Designing a helical minibinder for a Leptospiraceae PLU-1-like domain protein

The site on this PLU-1-like domain protein from Leptospiraceae posed a problem of mixed chemistry. Its helices presented aromatic and aliphatic side chains among small polar ones, with both acidic and basic groups nearby. A binder had to cover the nonpolar surface without stranding the polar groups it buried along the way.

Target sequence: MELPELETYFQTLTDLTDAIAVVNSPYESDFDFDIRQLEQYFADITSRPWETSDRDYFNLFSSHFTFHTKIVEEIIHEARRVLMPERRTYVKRLVAYHKHAEEWFAELQKKRRQFSQKDMVTA

Starting binder, 94 residues: PVRGVDIGAYRAIFLRELERMDAAGLSDEESDRRAGEIMAEQMREVLRIAGEELARDPDLTPEERRRELREVFREFVDAMIEAQREADRRRAAR

The two are predicted to dock like this:
Amino acid sequence: MELPELETYFQTLTDLTDAIAVVNSPYESDFDFDIRQLEQYFADITSRPWETSDRDYFNLFSSHFTFHTKIVEEIIHEARRVLMPERRTYVKRLVAYHKHAEEWFAELQKKRRQFSQKDMVTA
Amino acid sequence: PVRGVDIGAYRAIFLRELERMDAAGLSDEESDRRAGEIMAEQMREVLRIAGEELARDPDLTPEERRRELREVFREFVDAMIEAQREADRRRAAR
């Protein structure tokens, strides 16, 4: 993965985190667009063979993605605690997103493990 | 400090924690989880401080305040990335 693609992904992650954590409003963000961008990124990187540069990019990315999902978890928890009916659909979308994000991330972690095992054997 | 936040201090703390994780030999997945937790904790404090600072400015609209918070958040993220790259450089130099 090249630096421009990573920077685009970090921008998308920043926008989504901002929409969830700072704005905290489903009406002020293109939430669905940002989610589809992340989904496309995960699909692209899981569908092709990795090189060392891909592993290196993912190592940088993975802590930031875990950071993002931790924030999403906290917002879901807060929203459920307050029990605001007008936010019910938004919370359902966040829960669905969080589940998919964890699934996508688990696939990438598996690919990183496989690449690392291959790298040790060929070294 | 940016909007009352010393981003450099947060960067330094994160870098130290990254080096501790490397020295402890944590798995990649454990390192991801702990790094994410540290960044989430730091982000909450950073945005709280900046948000309070921005709320004191009567000339800012809510939209302008959000834009400024996004800029602070982006600078925080950049600092975390730089800490990770510095940790990598230090490991390679050993």

All structures and changes in binding described here came from computer prediction, and none was measured at the bench.

The starting binder met the target with its second and third helices. Its Met39, Ala40, Met43 and Phe73 gathered around the target's Phe67, while its Asp28, Glu29 and Asp32 faced the target's Arg112 and Arg113. A script chose the swaps, applying each set to the running best.

Trial 1 changed glutamine 84 to tyrosine, and predicted affinity was much lower. On the binder's third helix, Gln84 had rested against the target's Leu60 and hydrogen bonded to its Ser63 and His64. With tyrosine, the model could not place the binder reliably. A rigid ring probably could not fit where the slimmer amide had made those bonds.

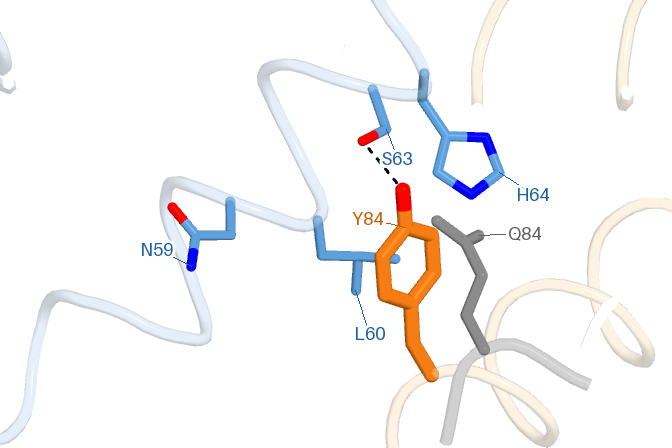
Glutamine 84 to tyrosine near the target's Leu60, Ser63 and His64, with the old side chain gray, the new one orange and target residues blue. Dashes in these pictures mark polar contacts in a single prediction; the text goes by what most predictions agree on, which may be fewer bonds.

Trial 2 swapped glutamate 45 to isoleucine, and predicted affinity increased. Neither side chain at this second-helix position kept in touch with the target, although the binder's Met43 gained a contact with the target's Ala21. Any effect was presumably indirect, since the contacts offered no clear explanation. This design became the running best.

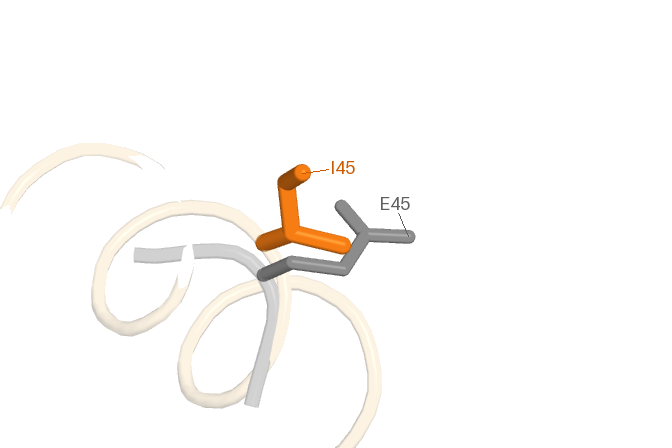
Glutamate 45 to isoleucine, with no target residue near enough to draw.

Trial 3 combined leucine 47 to glutamate with arginine 66 to lysine, and the modelled interface deteriorated sharply. The binder's Leu47 had grazed the target's Val22, and its Arg66 had leaned on the target's Val23. Neither replacement held a contact. The binder shifted, and its Asp28 lost the salt bridge to the target's Arg112. A new charge beside nonpolar valines may have been unwelcome, but the two swaps could not be judged separately.

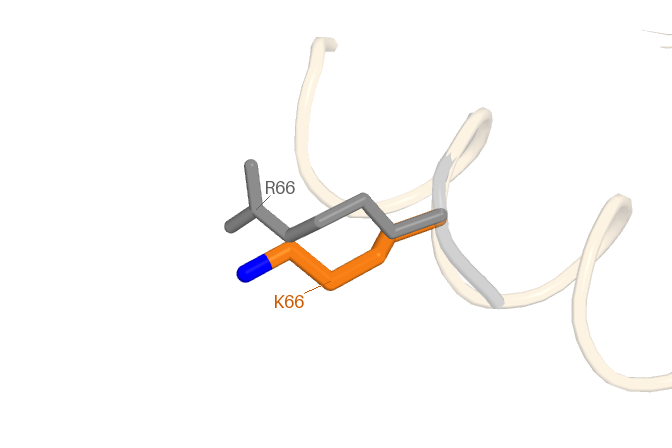
Arginine 66 to lysine, with the old binder laid onto the new pose and no target residue near enough to draw.

In trial 4, arginine 44 to asparagine made predicted affinity far lower. Arg44, on the binder's second helix, had formed a salt bridge with the target's Glu74, and without it no dependable binding arrangement emerged. Short, neutral asparagine likely lacked both the reach and the charge for that pairing.

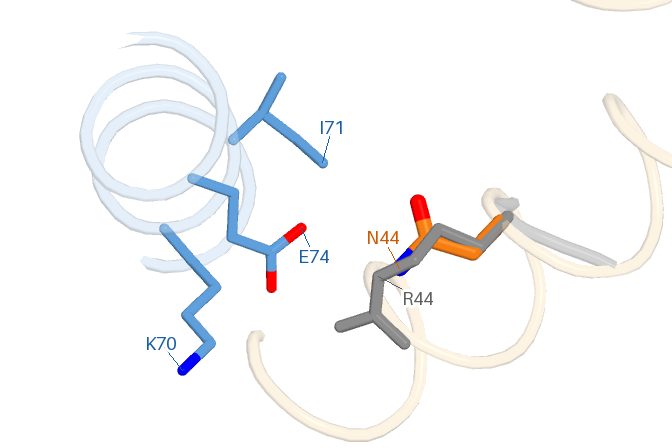
Arginine 44 to asparagine, laid onto the earlier pose beside the target's Lys70, Ile71 and Glu74.

With alanine 40 to isoleucine in trial 5, predicted affinity decreased steeply. Both side chains touched the target's Phe67, Lys70 and Ile71, so the added bulk found no new partner. Elsewhere, contacts disappeared, including the hydrogen bond from the binder's Gln84 to the target's His64. The branched side chain may have wedged apart helices that alanine had allowed to sit close.

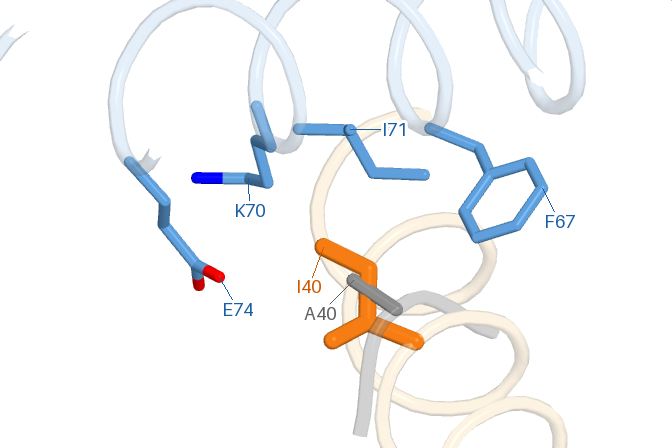
Alanine 40 to isoleucine among the target's Phe67, Lys70, Ile71 and Glu74.

Trial 6 took arginine 70 to asparagine, and the modelled interface deteriorated severely. The binder's Arg70 had stretched from the third helix across the target's Asp18, Val22 and Val23. The variant's position on the target was uncertain. Arginine's long stem and broad, charged tip plausibly suited this partly nonpolar, partly acidic patch.

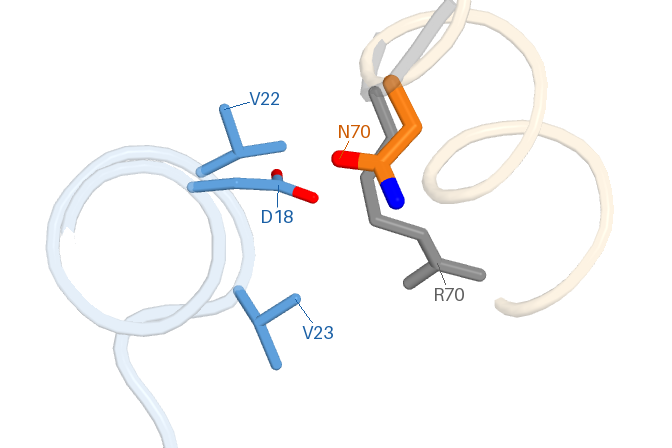
Arginine 70 to asparagine, laid onto the earlier pose near the target's Asp18, Val22 and Val23.

Trial 7 paired glutamate 29 to serine with phenylalanine 73 to asparagine, and predicted affinity was much lower, with no trustworthy placement of the binder. Its Glu29 had touched the target's Gln109 and formed a salt bridge with Arg113. Its Phe73 had covered the target's Thr17, Asp18, Val22 and Phe67. Both replacements were shorter, and lost reach at either position could have been responsible.

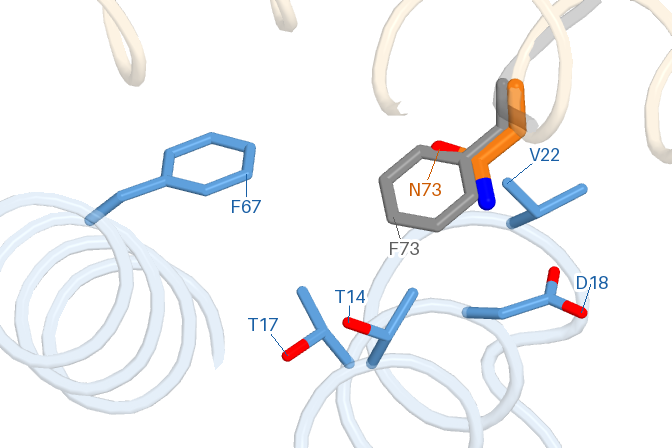
Phenylalanine 73 to asparagine, laid onto the earlier pose near the target's Thr17, Asp18, Val22 and Phe67.

Alanine 35 to tyrosine followed in trial 8, and predicted affinity decreased greatly. Ala35, on the binder's second helix, had only brushed the target's Ser63. Tyrosine lay against both Ser63 and His64, but the binder's Met39 lost Ser63 and its Glu29 lost the target's Gln109. The ring seemed to win its contacts by displacing its neighbours.

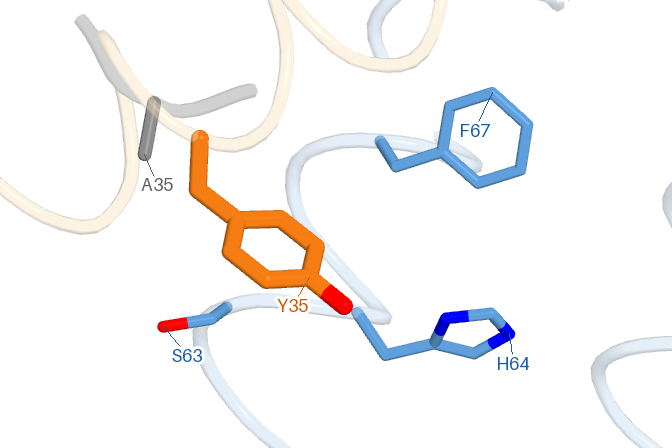
Alanine 35 to tyrosine beside the target's Ser63, His64 and Phe67.

Trial 9 made two swaps, alanine 40 to tyrosine and arginine 70 to lysine, and the modelled interface deteriorated badly. Ala40 had fitted against the target's Phe67, Lys70 and Ile71, and Arg70 against its Asp18, Val22 and Val23, but the variant could not be positioned with confidence. Crowding at binder position 40 would agree with the isoleucine result, though lysine's narrower tip may also have contributed.

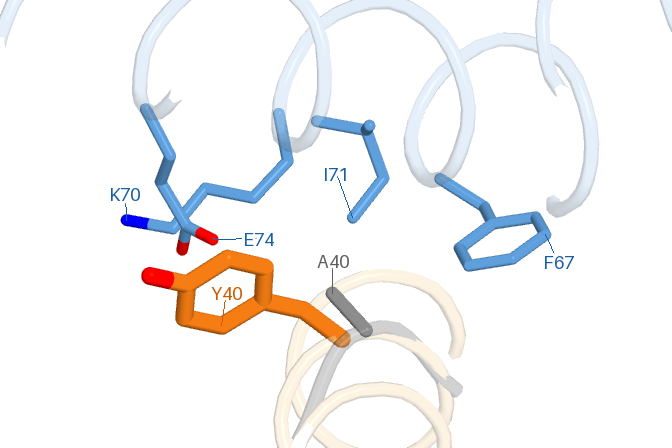
Alanine 40 to tyrosine, laid onto the earlier pose among the target's Phe67, Lys70, Ile71 and Glu74.

In trial 10, methionine 80 to arginine left predicted affinity far lower. Met80, on the binder's third helix, had lightly touched the target's His64, whereas arginine found no lasting partner. The binder's Val77 also lost the target's Thr14, and its Asp28 lost the salt bridge to Arg112. Methionine may have supported local packing that a charged group disturbed.

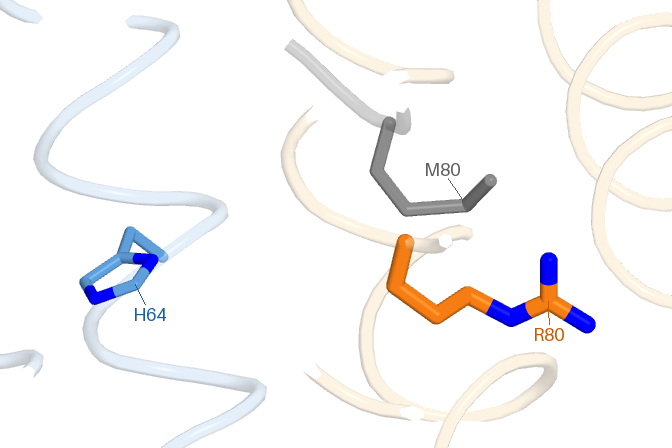
Methionine 80 to arginine near the target's His64.

Trial 11 joined arginine 66 to methionine with arginine 74 to serine, and predicted affinity decreased sharply, leaving the binding arrangement unresolved. The binder's Arg66 had contacted the target's Val23, while Arg74 had touched Thr14 and formed salt bridges with Asp15 and Asp18. Removing positive charge from this acidic stretch was a plausible cause, although neither swap was tested alone.

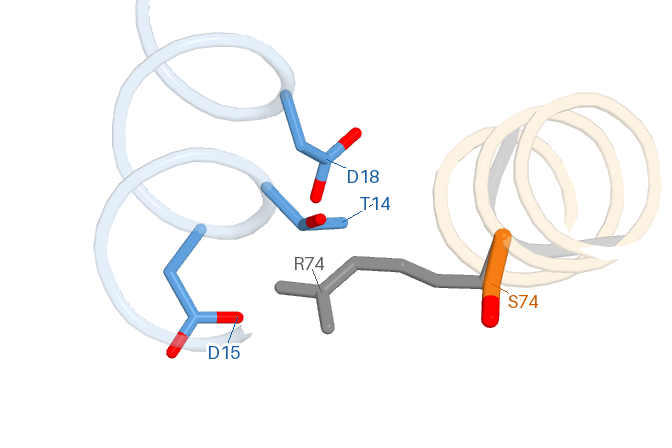
Arginine 74 to serine near the target's Thr14, Asp15 and Asp18.

Trial 12 changed glutamate 29 to methionine and arginine 85 to leucine, and predicted affinity was lower. Methionine lay against the target's Arg112 and Arg113 but could not reproduce glutamate's salt bridge with Arg113. Leucine gave up the contact that Arg85 had made with the target's Leu60. Near the target's Phe67, the binder's Phe76 gained a contact as its Phe73 lost one. Either swap might have caused the decline.

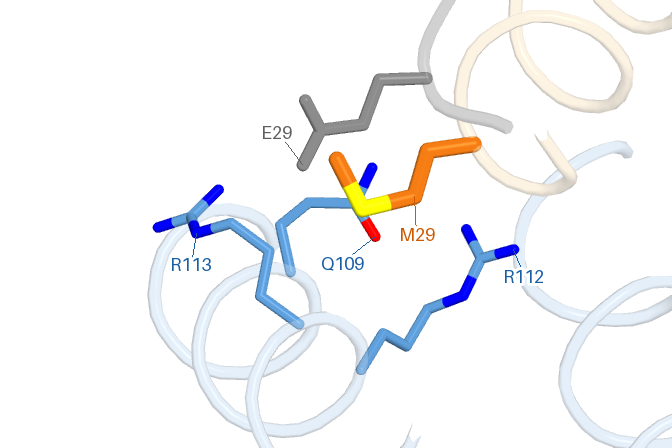
Glutamate 29 to methionine beside the target's Gln109, Arg112 and Arg113.

When trial 13 took glutamine 84 to arginine, the modelled interface deteriorated drastically. No reliable arrangement replaced the one in which Gln84 had hydrogen bonded to the target's Ser63 and His64. Arginine can donate hydrogen bonds, but it is longer and charged. Together with the tyrosine result, this suggested a spot matched to glutamine's size and neutral amide.

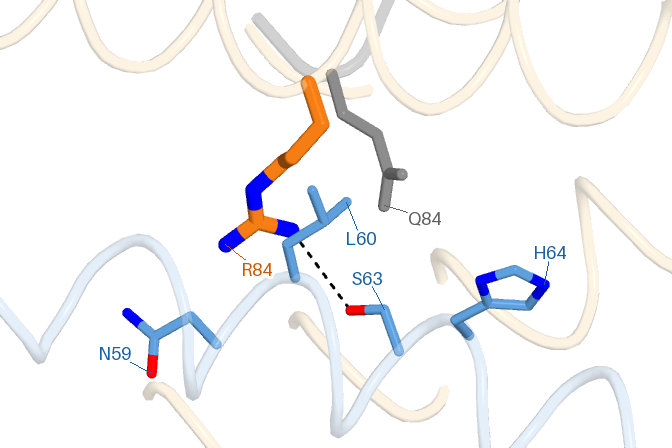
Glutamine 84 to arginine, with the target's Asn59, Leu60, Ser63 and His64.

Trial 14 swapped aspartate 32 to asparagine, and predicted affinity was higher. The binder's Asp32 had hydrogen bonded to the target's Ser62 and Gln109, touched Phe105 and formed a salt bridge with Arg112. Asparagine instead nestled against the target's Asn59, Ser62 and Ser63, while the binder's Asp28 left Arg112 and hydrogen bonded to Asn59. A neutral amide may have been easier to bury among these uncharged polar groups, offsetting the lost salt bridges. This became the running best.

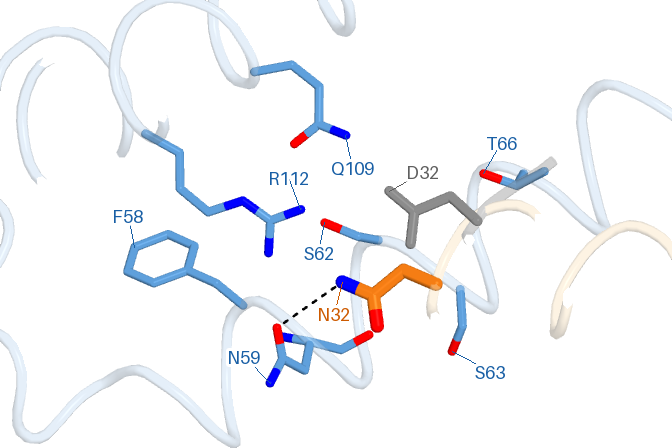
Aspartate 32 to asparagine among target residues including Asn59, Ser62, Ser63 and Arg112.

Trial 15 combined methionine 43 to leucine with phenylalanine 73 to arginine, and the modelled interface improved. Leucine kept methionine's contact with the target's Phe67 but dropped Ile71. Arginine gave up the ring's contacts with the target's Thr14, Val22 and Phe67, retained Thr17 and added a salt bridge with Asp18. The binder's Glu37 also reached the target's Lys70, while its Arg91 came near the like-charged Arg55. Pairing with the acidic patch may have helped, but neither swap could be credited alone. Both were carried forward.

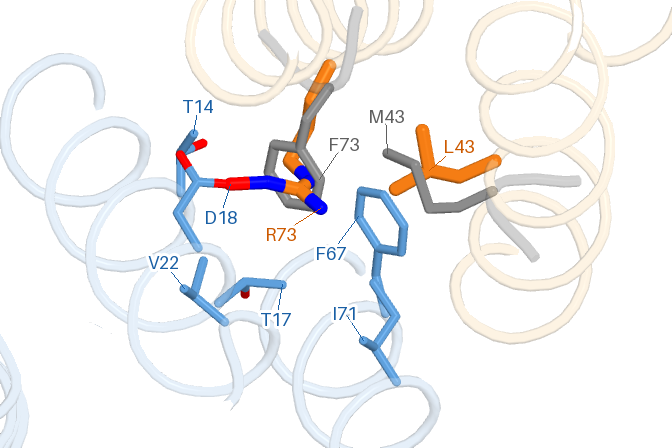
Phenylalanine 73 to arginine and methionine 43 to leucine, with the target's Thr17, Asp18, Phe67 and Ile71.

Trial 16 brought together methionine 39 to tryptophan and arginine 70 to asparagine, and predicted affinity was far lower. The binder's Met39 had fitted against the target's Ser63, His64 and Phe67, and its Arg70 against Asp18. The variant had no well-supported placement. Tryptophan may have been too bulky, but the asparagine swap had already been damaging alone, so tryptophan's own effect remained unknown.

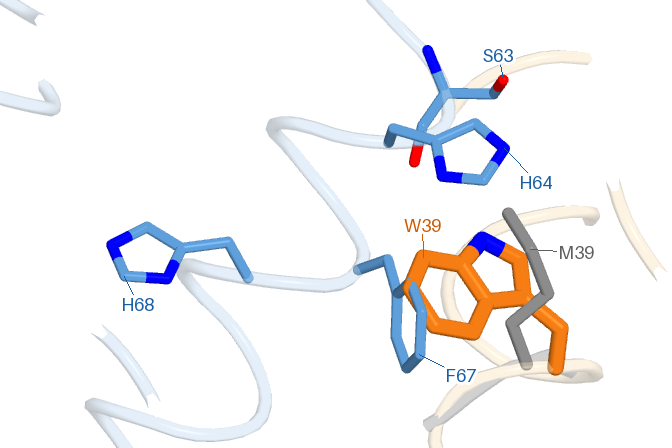
Methionine 39 to tryptophan, laid onto the earlier pose beside the target's Ser63, His64, Phe67 and His68.

The best design overall came from trial 15 and carried Asn32, Leu43, Ile45 and Arg73. Its interface was confidently modelled, and its predicted affinity was much higher than that of the starting binder.

Final binder: PVRGVDIGAYRAIFLRELERMDAAGLSDEESNRRAGEIMAEQLRIVLRIAGEELARDPDLTPEERRRELREVRREFVDAMIEAQREADRRRAAR

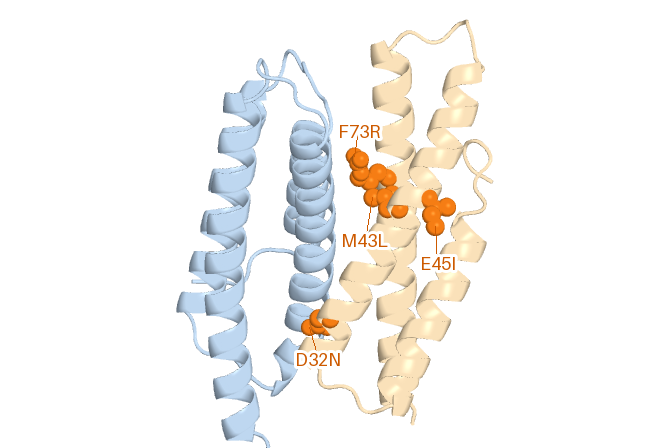
The final complex, with the target pale blue, the binder pale orange and side chains that differ from the start as orange spheres.

For this target, the predictions favored a closely fitted nonpolar center, with the binder's Met39, Ala40, Leu43, Phe76 and Val77 around the target's Phe67, and its Ile81 against Phe10 and His64. Beside that center they favored neutral amides: the binder's Gln84 at the target's Ser63 and His64, and its Asn32, which in the final model hydrogen bonded to the target's Asn59 and Arg112. Isoleucine was preferred to glutamate at binder position 45, for unclear reasons.

Around the edges, the favored design offered complementary charges. The binder's Arg44 met the target's Glu74, its Arg70 and Arg73 faced Asp18, and its Asp28 and Glu29 paired with Arg55, Arg112 and Arg113. The clearest things to avoid, by these predictions, were bulk at binder positions 35 and 40, a larger residue at 84, arginine at 80, and shortening the arginines at 44 and 70.